User: How does a small helical binder grip a surface that mixes charged, polar and aromatic groups across helices and loops? The target is an HD domain-containing protein from Bacillota.

Target sequence: MERFQKIIWNKRYKEEYEKLQNLEQGRQFCGHDMNHFLAVARLCYIFSLERNENLSKDIIYGTAFLHDLGRTVQYEKGISHEEAGAELAEIILKECDYEPEEIKVITEVIRNHRTGASEDHSFAEMFYLADKLSRDCIHCKARKDCYWPDDKKNDTYIC

Starting binder: SAAYLRSAELRRLVAELYKGGFDEQDIAIYVRPNKGFQGMPLAEIRRPVRRAIERYREYERRRQ

Model: It must make up for the water it displaces, by pairing polar groups and fitting nonpolar surfaces together. All structures and binding effects discussed here are predicted rather than measured. The starting design, which is the current lead, has no reliably placed position on the target.

User: What does changing the binder's glutamine 25 to tryptophan do?

Model: It is predicted to diminish binding. A flexible amide in helix 3 becomes a bulky aromatic ring, but neither version docks convincingly, so contacts cannot explain the loss. Gln25 stays.

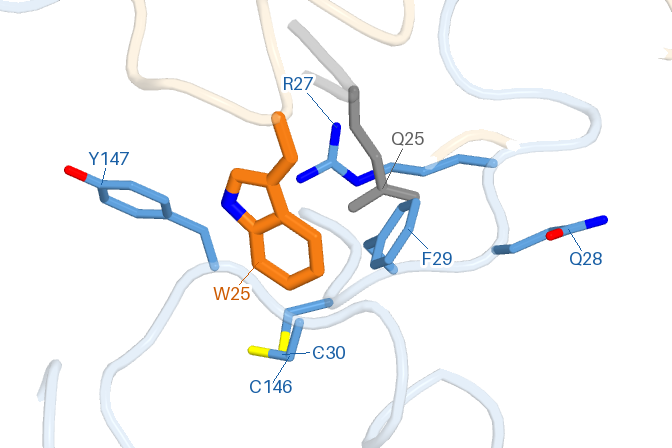
Glutamine 25 to tryptophan near target Arg27, Gln28, Phe29 and Tyr147, with the old side chain gray, the new one orange and target residues blue. Each close-up shows one of several predicted models, with close polar atoms joined by dashes; the discussion ignores those that don't recur across predictions.

User: And phenylalanine 22 to isoleucine, in a binder loop?

Model: This too is predicted to diminish binding. The edit trades a flat ring for a smaller, branched hydrocarbon. With the placement still uncertain, no particular contact can be blamed, and Phe22 remains.

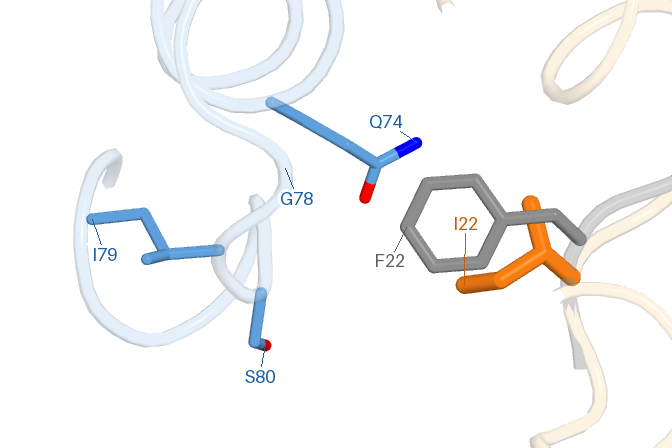
Phenylalanine 22 to isoleucine, with target Gln74, Gly78 and Ile79.

User: How about tyrosine 30 to phenylalanine, in helix 3?

Model: Predicted binding is essentially unchanged. Only a hydroxyl is removed, and it seems to matter little while the binder lacks a settled position. The current lead keeps Tyr30.

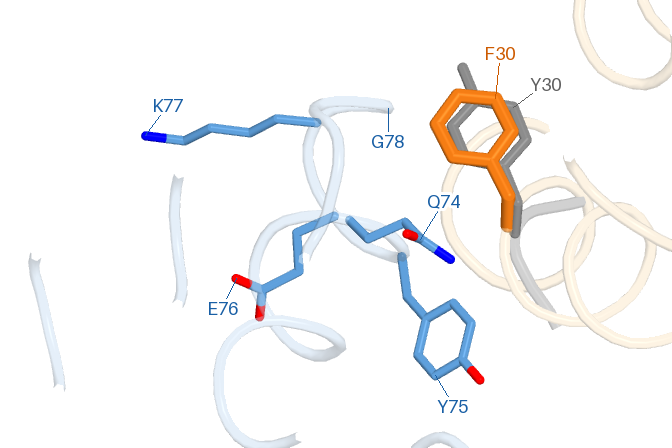
Tyrosine 30 to phenylalanine, with target Gln74, Tyr75 and Gly78.

User: What happens with glutamine 25 to alanine?

Model: The variant is predicted to diminish binding and is set aside. Alanine suits helices but has no side-chain hydrogen bonds to offer. That may matter, though the docking is too uncertain to tell.

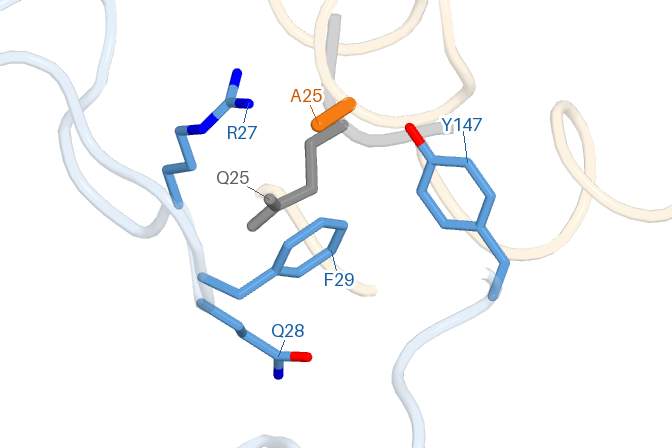
Glutamine 25 to alanine, with target Arg27, Gln28 and Phe29.

User: Suppose phenylalanine 22 to threonine, glutamine 25 to leucine and leucine 42 to alanine come together?

Model: Jointly they are predicted to diminish binding, so none is kept. The loop and helix 4 lose hydrophobic bulk while helix 3 gains some. No dependable complex emerges, and the effects cannot be separated.

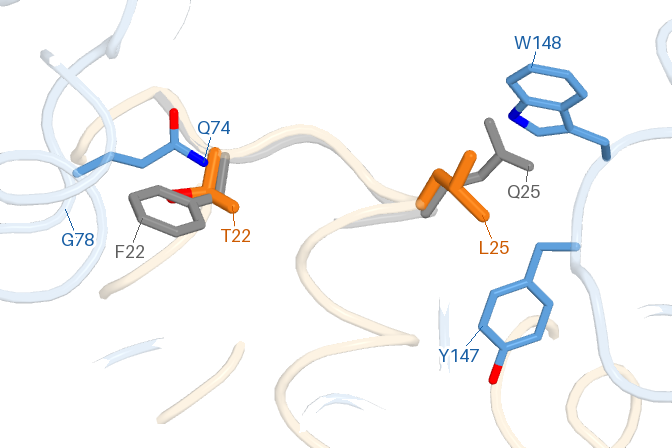
Glutamine 25 to leucine and phenylalanine 22 to threonine, with the old binder overlaid on the new pose near target Gln74, Gly78 and Tyr147.

User: What about phenylalanine 22 to tryptophan, aspartate 26 to tyrosine and tyrosine 30 to threonine?

Model: That combination is predicted to diminish binding and is dropped. It enlarges the loop's ring, removes a negative charge from helix 3 and relocates an aromatic side chain along that helix. The docking remains unresolved, leaving the cause open.

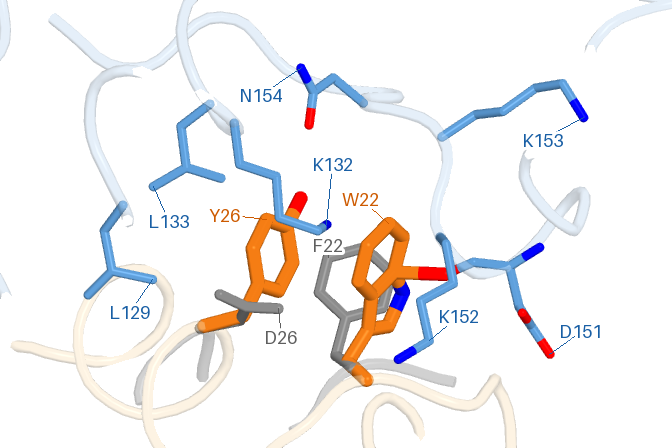
Aspartate 26 to tyrosine and phenylalanine 22 to tryptophan, with the old binder overlaid on the new pose near target Leu129, Lys132 and Leu133.

User: How does glutamine 25 to methionine fare?

Model: Methionine is predicted to diminish binding, again without a trustworthy placement. It roughly matches glutamine's length but lacks the amide. Since tryptophan and alanine also lose, polarity may matter here. The starting design remains the current lead.

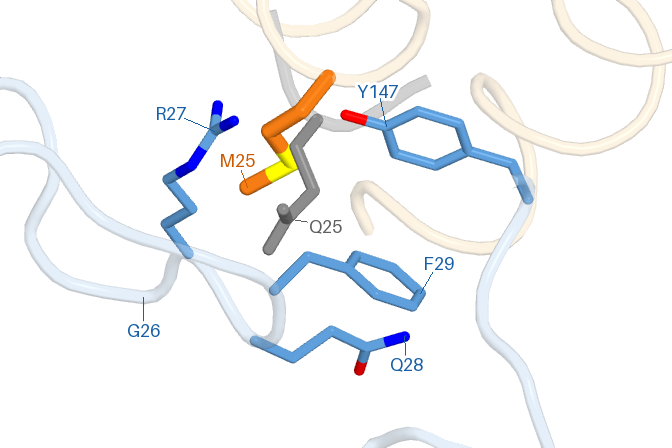
Glutamine 25 to methionine, with target Arg27, Gln28 and Phe29.

User: And phenylalanine 22 to tryptophan by itself?

Model: Alone, it is predicted to boost binding, and this variant becomes the current lead. The binder now takes a defined position, with Trp22 resting against the target's Gln74 and Gly78. Glycine leaves its backbone exposed, and a broad indole plausibly covers that patch better than phenylalanine or isoleucine. The earlier loss with Trp22 therefore probably came from the accompanying edits.

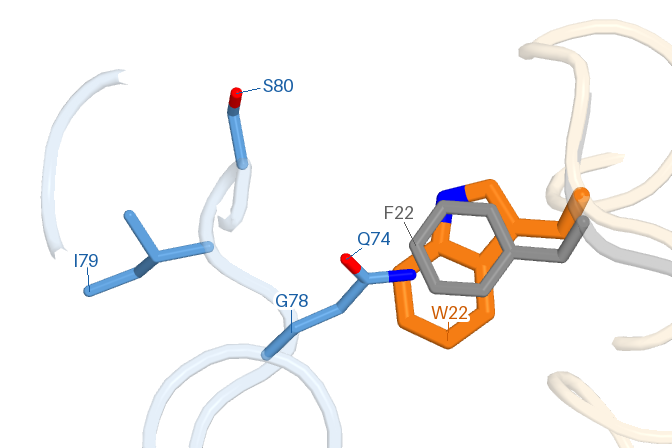
Phenylalanine 22 to tryptophan, with target Gln74, Gly78 and Ile79.

User: What follows from aspartate 23 to tyrosine, glutamate 24 to aspartate and arginine 32 to histidine?

Model: They are predicted to diminish binding sharply and are discarded. In the current lead, the binder's loop residue Asp23 hydrogen-bonds to target Tyr147, and its Glu24, in helix 3, leans on the same residue. Arg32, further along that helix, bonds to the backbone of target Leu23 and Gln25. The variant loses its defined placement altogether. Histidine may lack arginine's reach, but any of these edits could be responsible.

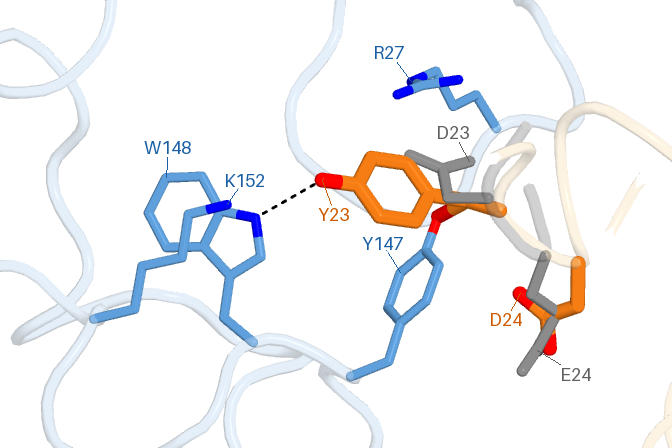
Aspartate 23 to tyrosine and glutamate 24 to aspartate, with target Arg27, Tyr147 and Trp148.

User: What about the binder's glutamine 25 to aspartate?

Model: Aspartate is predicted to boost binding and joins the current lead. Glutamine lay against target Arg27, Phe29 and Tyr147 and hydrogen-bonded to the backbone of Gln28 and Phe29. Aspartate keeps those bonds and nestles against Arg27 and Gln28, giving up Tyr147. A short carboxylate is a good partner for backbone NH groups, which may explain the gain.

Elsewhere, the binder's Asp23 gains a salt bridge with target Arg27, its Arg46 bonds to the Gly26 backbone, and its Glu24 shifts from Tyr147 to Phe29. Its Ile29 leaves Arg27, and its Arg32 loses the bond to target Gln25.

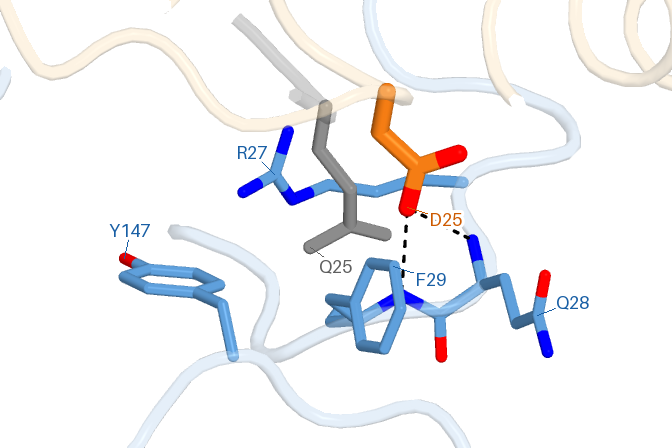
Glutamine 25 to aspartate, with target Arg27, Gln28 and Phe29.

User: And arginine 50 to histidine, in helix 4?

Model: Binding is predicted to stay about level. Arginine hydrogen-bonds to target Gln28, whereas the shorter histidine makes no lasting contact, so that bond seems to contribute little. The current lead retains Arg50.

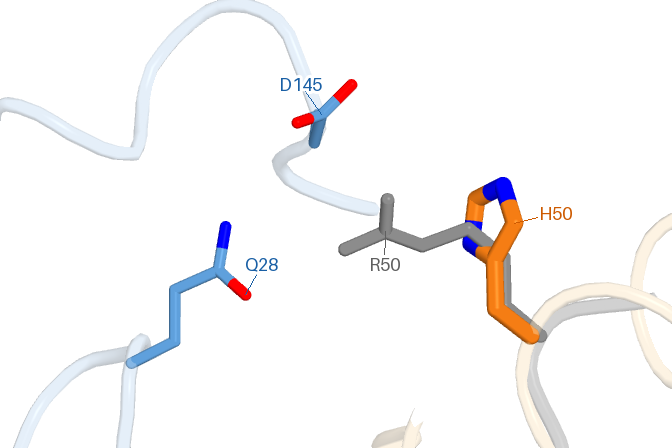
Arginine 50 to histidine, with target Gln28 and Asp145.

User: What does proline 33 to glutamate do?

Model: This helix 3 edit is predicted to boost binding and is carried forward. Proline had no consistent partner, while glutamate lies against target Leu23, presumably through the hydrocarbon part of its side chain. Replacing proline also restores a backbone NH, which may steady the helix. The binder's Tyr30 loses its contact with target Tyr75 along the way.

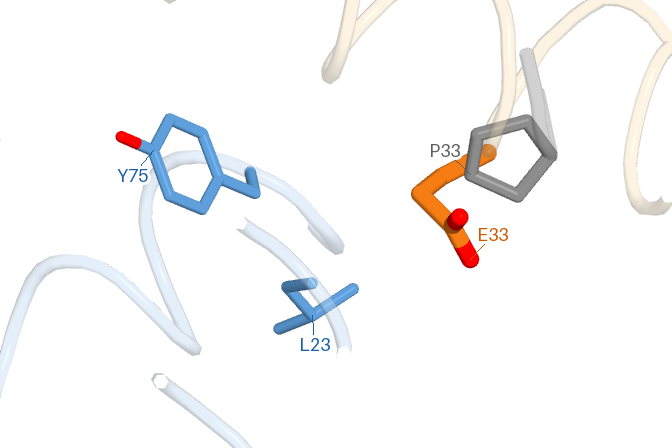
Proline 33 to glutamate, with target Leu23 and Tyr75.

User: How about leucine 42 to lysine, in helix 4?

Model: Lysine is predicted to diminish binding substantially, so Leu42 stays. Leucine sits against target Gly26, and lysine holds no persistent contact. The binder's Tyr30 regains target Tyr75, but that does not compensate. The likely lesson is that this exposed stretch of backbone prefers a nonpolar cover to a charge that needs water.

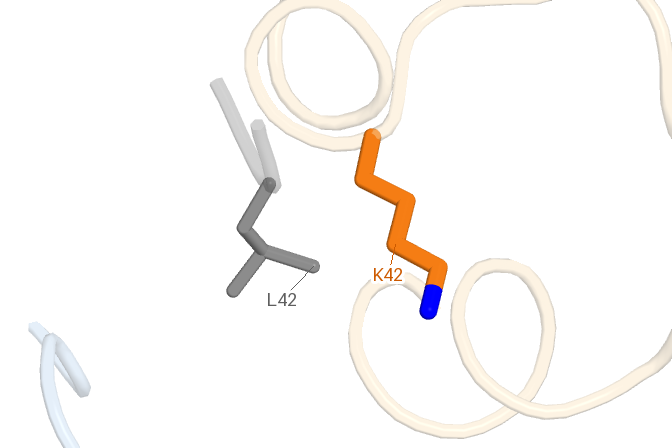
Leucine 42 to lysine, with the old binder overlaid on the new pose and no target residue near enough to draw.

User: What about arginine 12 to alanine, glutamate 24 to leucine and isoleucine 53 to tyrosine?

Model: Together they are predicted to boost binding, and all enter the current lead. Position 12, in helix 2, has no regular target contact either way. Leu24 keeps glutamate's contact with target Phe29 and adds Tyr147. In helix 4, Tyr53 also meets Tyr147, which isoleucine did not.

The binder's Glu54 and Arg57 gain hydrogen bonds to Tyr147, the latter to its backbone, while Asp23 stops leaning on it. Surrounding this tyrosine with nonpolar surface and polar partners plausibly helps, though no single edit can take the credit.

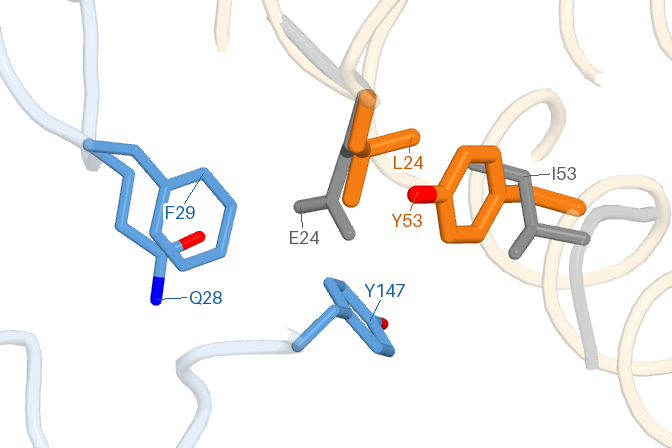
Glutamate 24 to leucine and isoleucine 53 to tyrosine, with target Gln28, Phe29 and Tyr147.

User: And tyrosine 30 to isoleucine?

Model: The swap is predicted to diminish binding and is not kept. Tyrosine covers target Gly78, whereas isoleucine touches Tyr75 instead. The binder's Trp22 also leaves Gly78 and gains target Arg114, and Arg50 loses its bond to Gln28. Since phenylalanine was tolerated, albeit in the uncertainly docked starting design, the flat ring probably matters more than the hydroxyl.

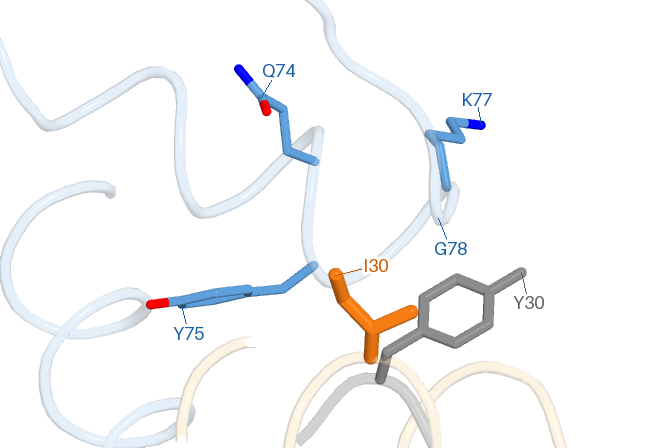
Tyrosine 30 to isoleucine, with target Gln74, Tyr75 and Gly78.

User: What comes of glutamate 33 to tyrosine, tyrosine 53 to isoleucine and glutamate 54 to arginine?

Model: This set is predicted to diminish binding, leaving the current lead in place. Tyr33 keeps target Leu23 and adds Glu76, but Ile53 and Arg54 lose Tyr147, as does the unedited Arg57. The binder's Asp23 returns to that tyrosine. Helix 4 letting go is a plausible cause, although the edits are not isolated.

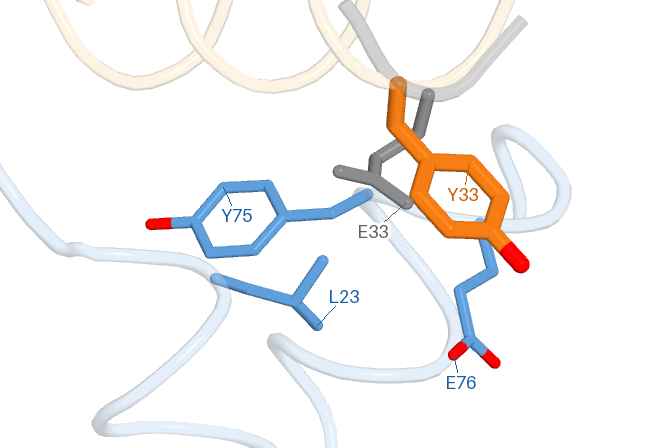
Glutamate 33 to tyrosine, with target Leu23, Tyr75 and Glu76.

User: And aspartate 26 to glutamate, glutamate 33 to arginine and arginine 57 to glutamine?

Model: These are predicted to diminish binding greatly, and none is adopted. Asp26, in helix 3, forms salt bridges with target Arg27 and Arg71 and hydrogen-bonds to Tyr75. The longer glutamate keeps Arg71 and still touches Tyr75, but loses the Arg27 bridge and the hydrogen bond. Arg33 trades target Leu23 for a salt bridge with Glu76. In helix 4, Gln57 loses Tyr147, and neighboring Glu54 does too. The new charge pair apparently cannot offset these losses, whose individual costs are unknown.

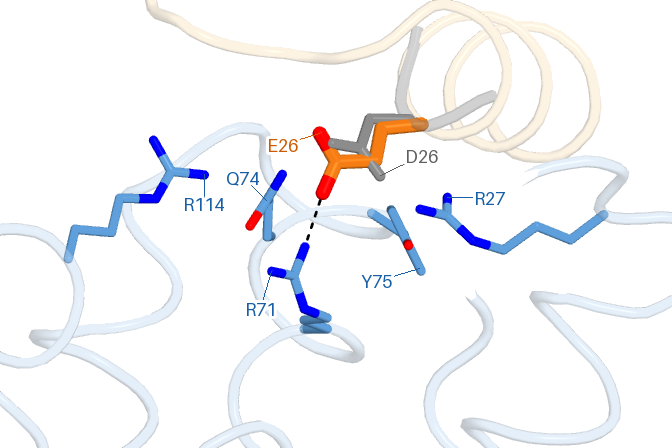
Aspartate 26 to glutamate, with target Arg27, Arg71 and Tyr75.

User: Which design comes out best overall?

Model: The current lead, carrying Ala12, Trp22, Leu24, Asp25, Glu33 and Tyr53. It is predicted to bind far better than the start, with a confidently modelled interface.

Final binder: SAAYLRSAELRALVAELYKGGWDLDDIAIYVRENKGFQGMPLAEIRRPVRRAYERYREYERRRQ

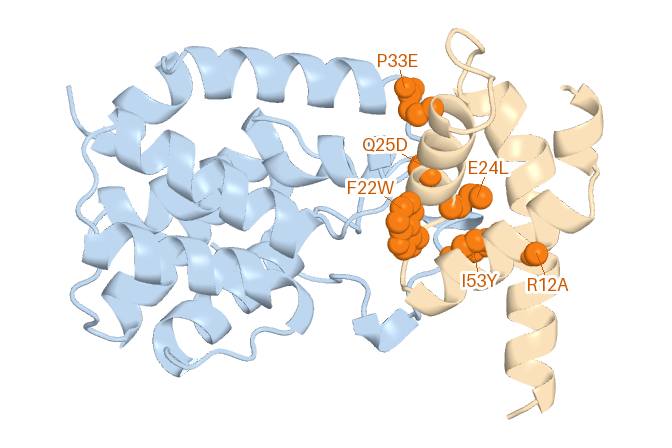
The whole final complex, with the target pale blue, the binder pale orange and side chains that differ from the start as orange spheres.

User: So what does this target want from a binder?

Model: The predictions favor flat rings at binder positions 22 and 30 over target Gly78, particularly tryptophan at 22, and a nonpolar leucine at 42 against target Gly26. They favor short carboxylates in the middle, with the binder's Asp25 bonding to the Gln28 and Phe29 backbone, its Asp26 bridging Arg27 and Arg71, and its Asp23 also pairing with Arg27. At 33, glutamate is preferred to proline, beside an Arg32 that reaches the target's Leu23 backbone. The binder's Leu24, Tyr53, Glu54 and Arg57 gather around target Tyr147, though the support for these, and for Asp23, Asp26 and Arg32, comes from combined edits.

The predictions argue against isoleucine at 22 or 30, nonpolar side chains at 25, lysine at 42, and combinations that disturb the arginine salt bridges or pull helix 4 away from Tyr147.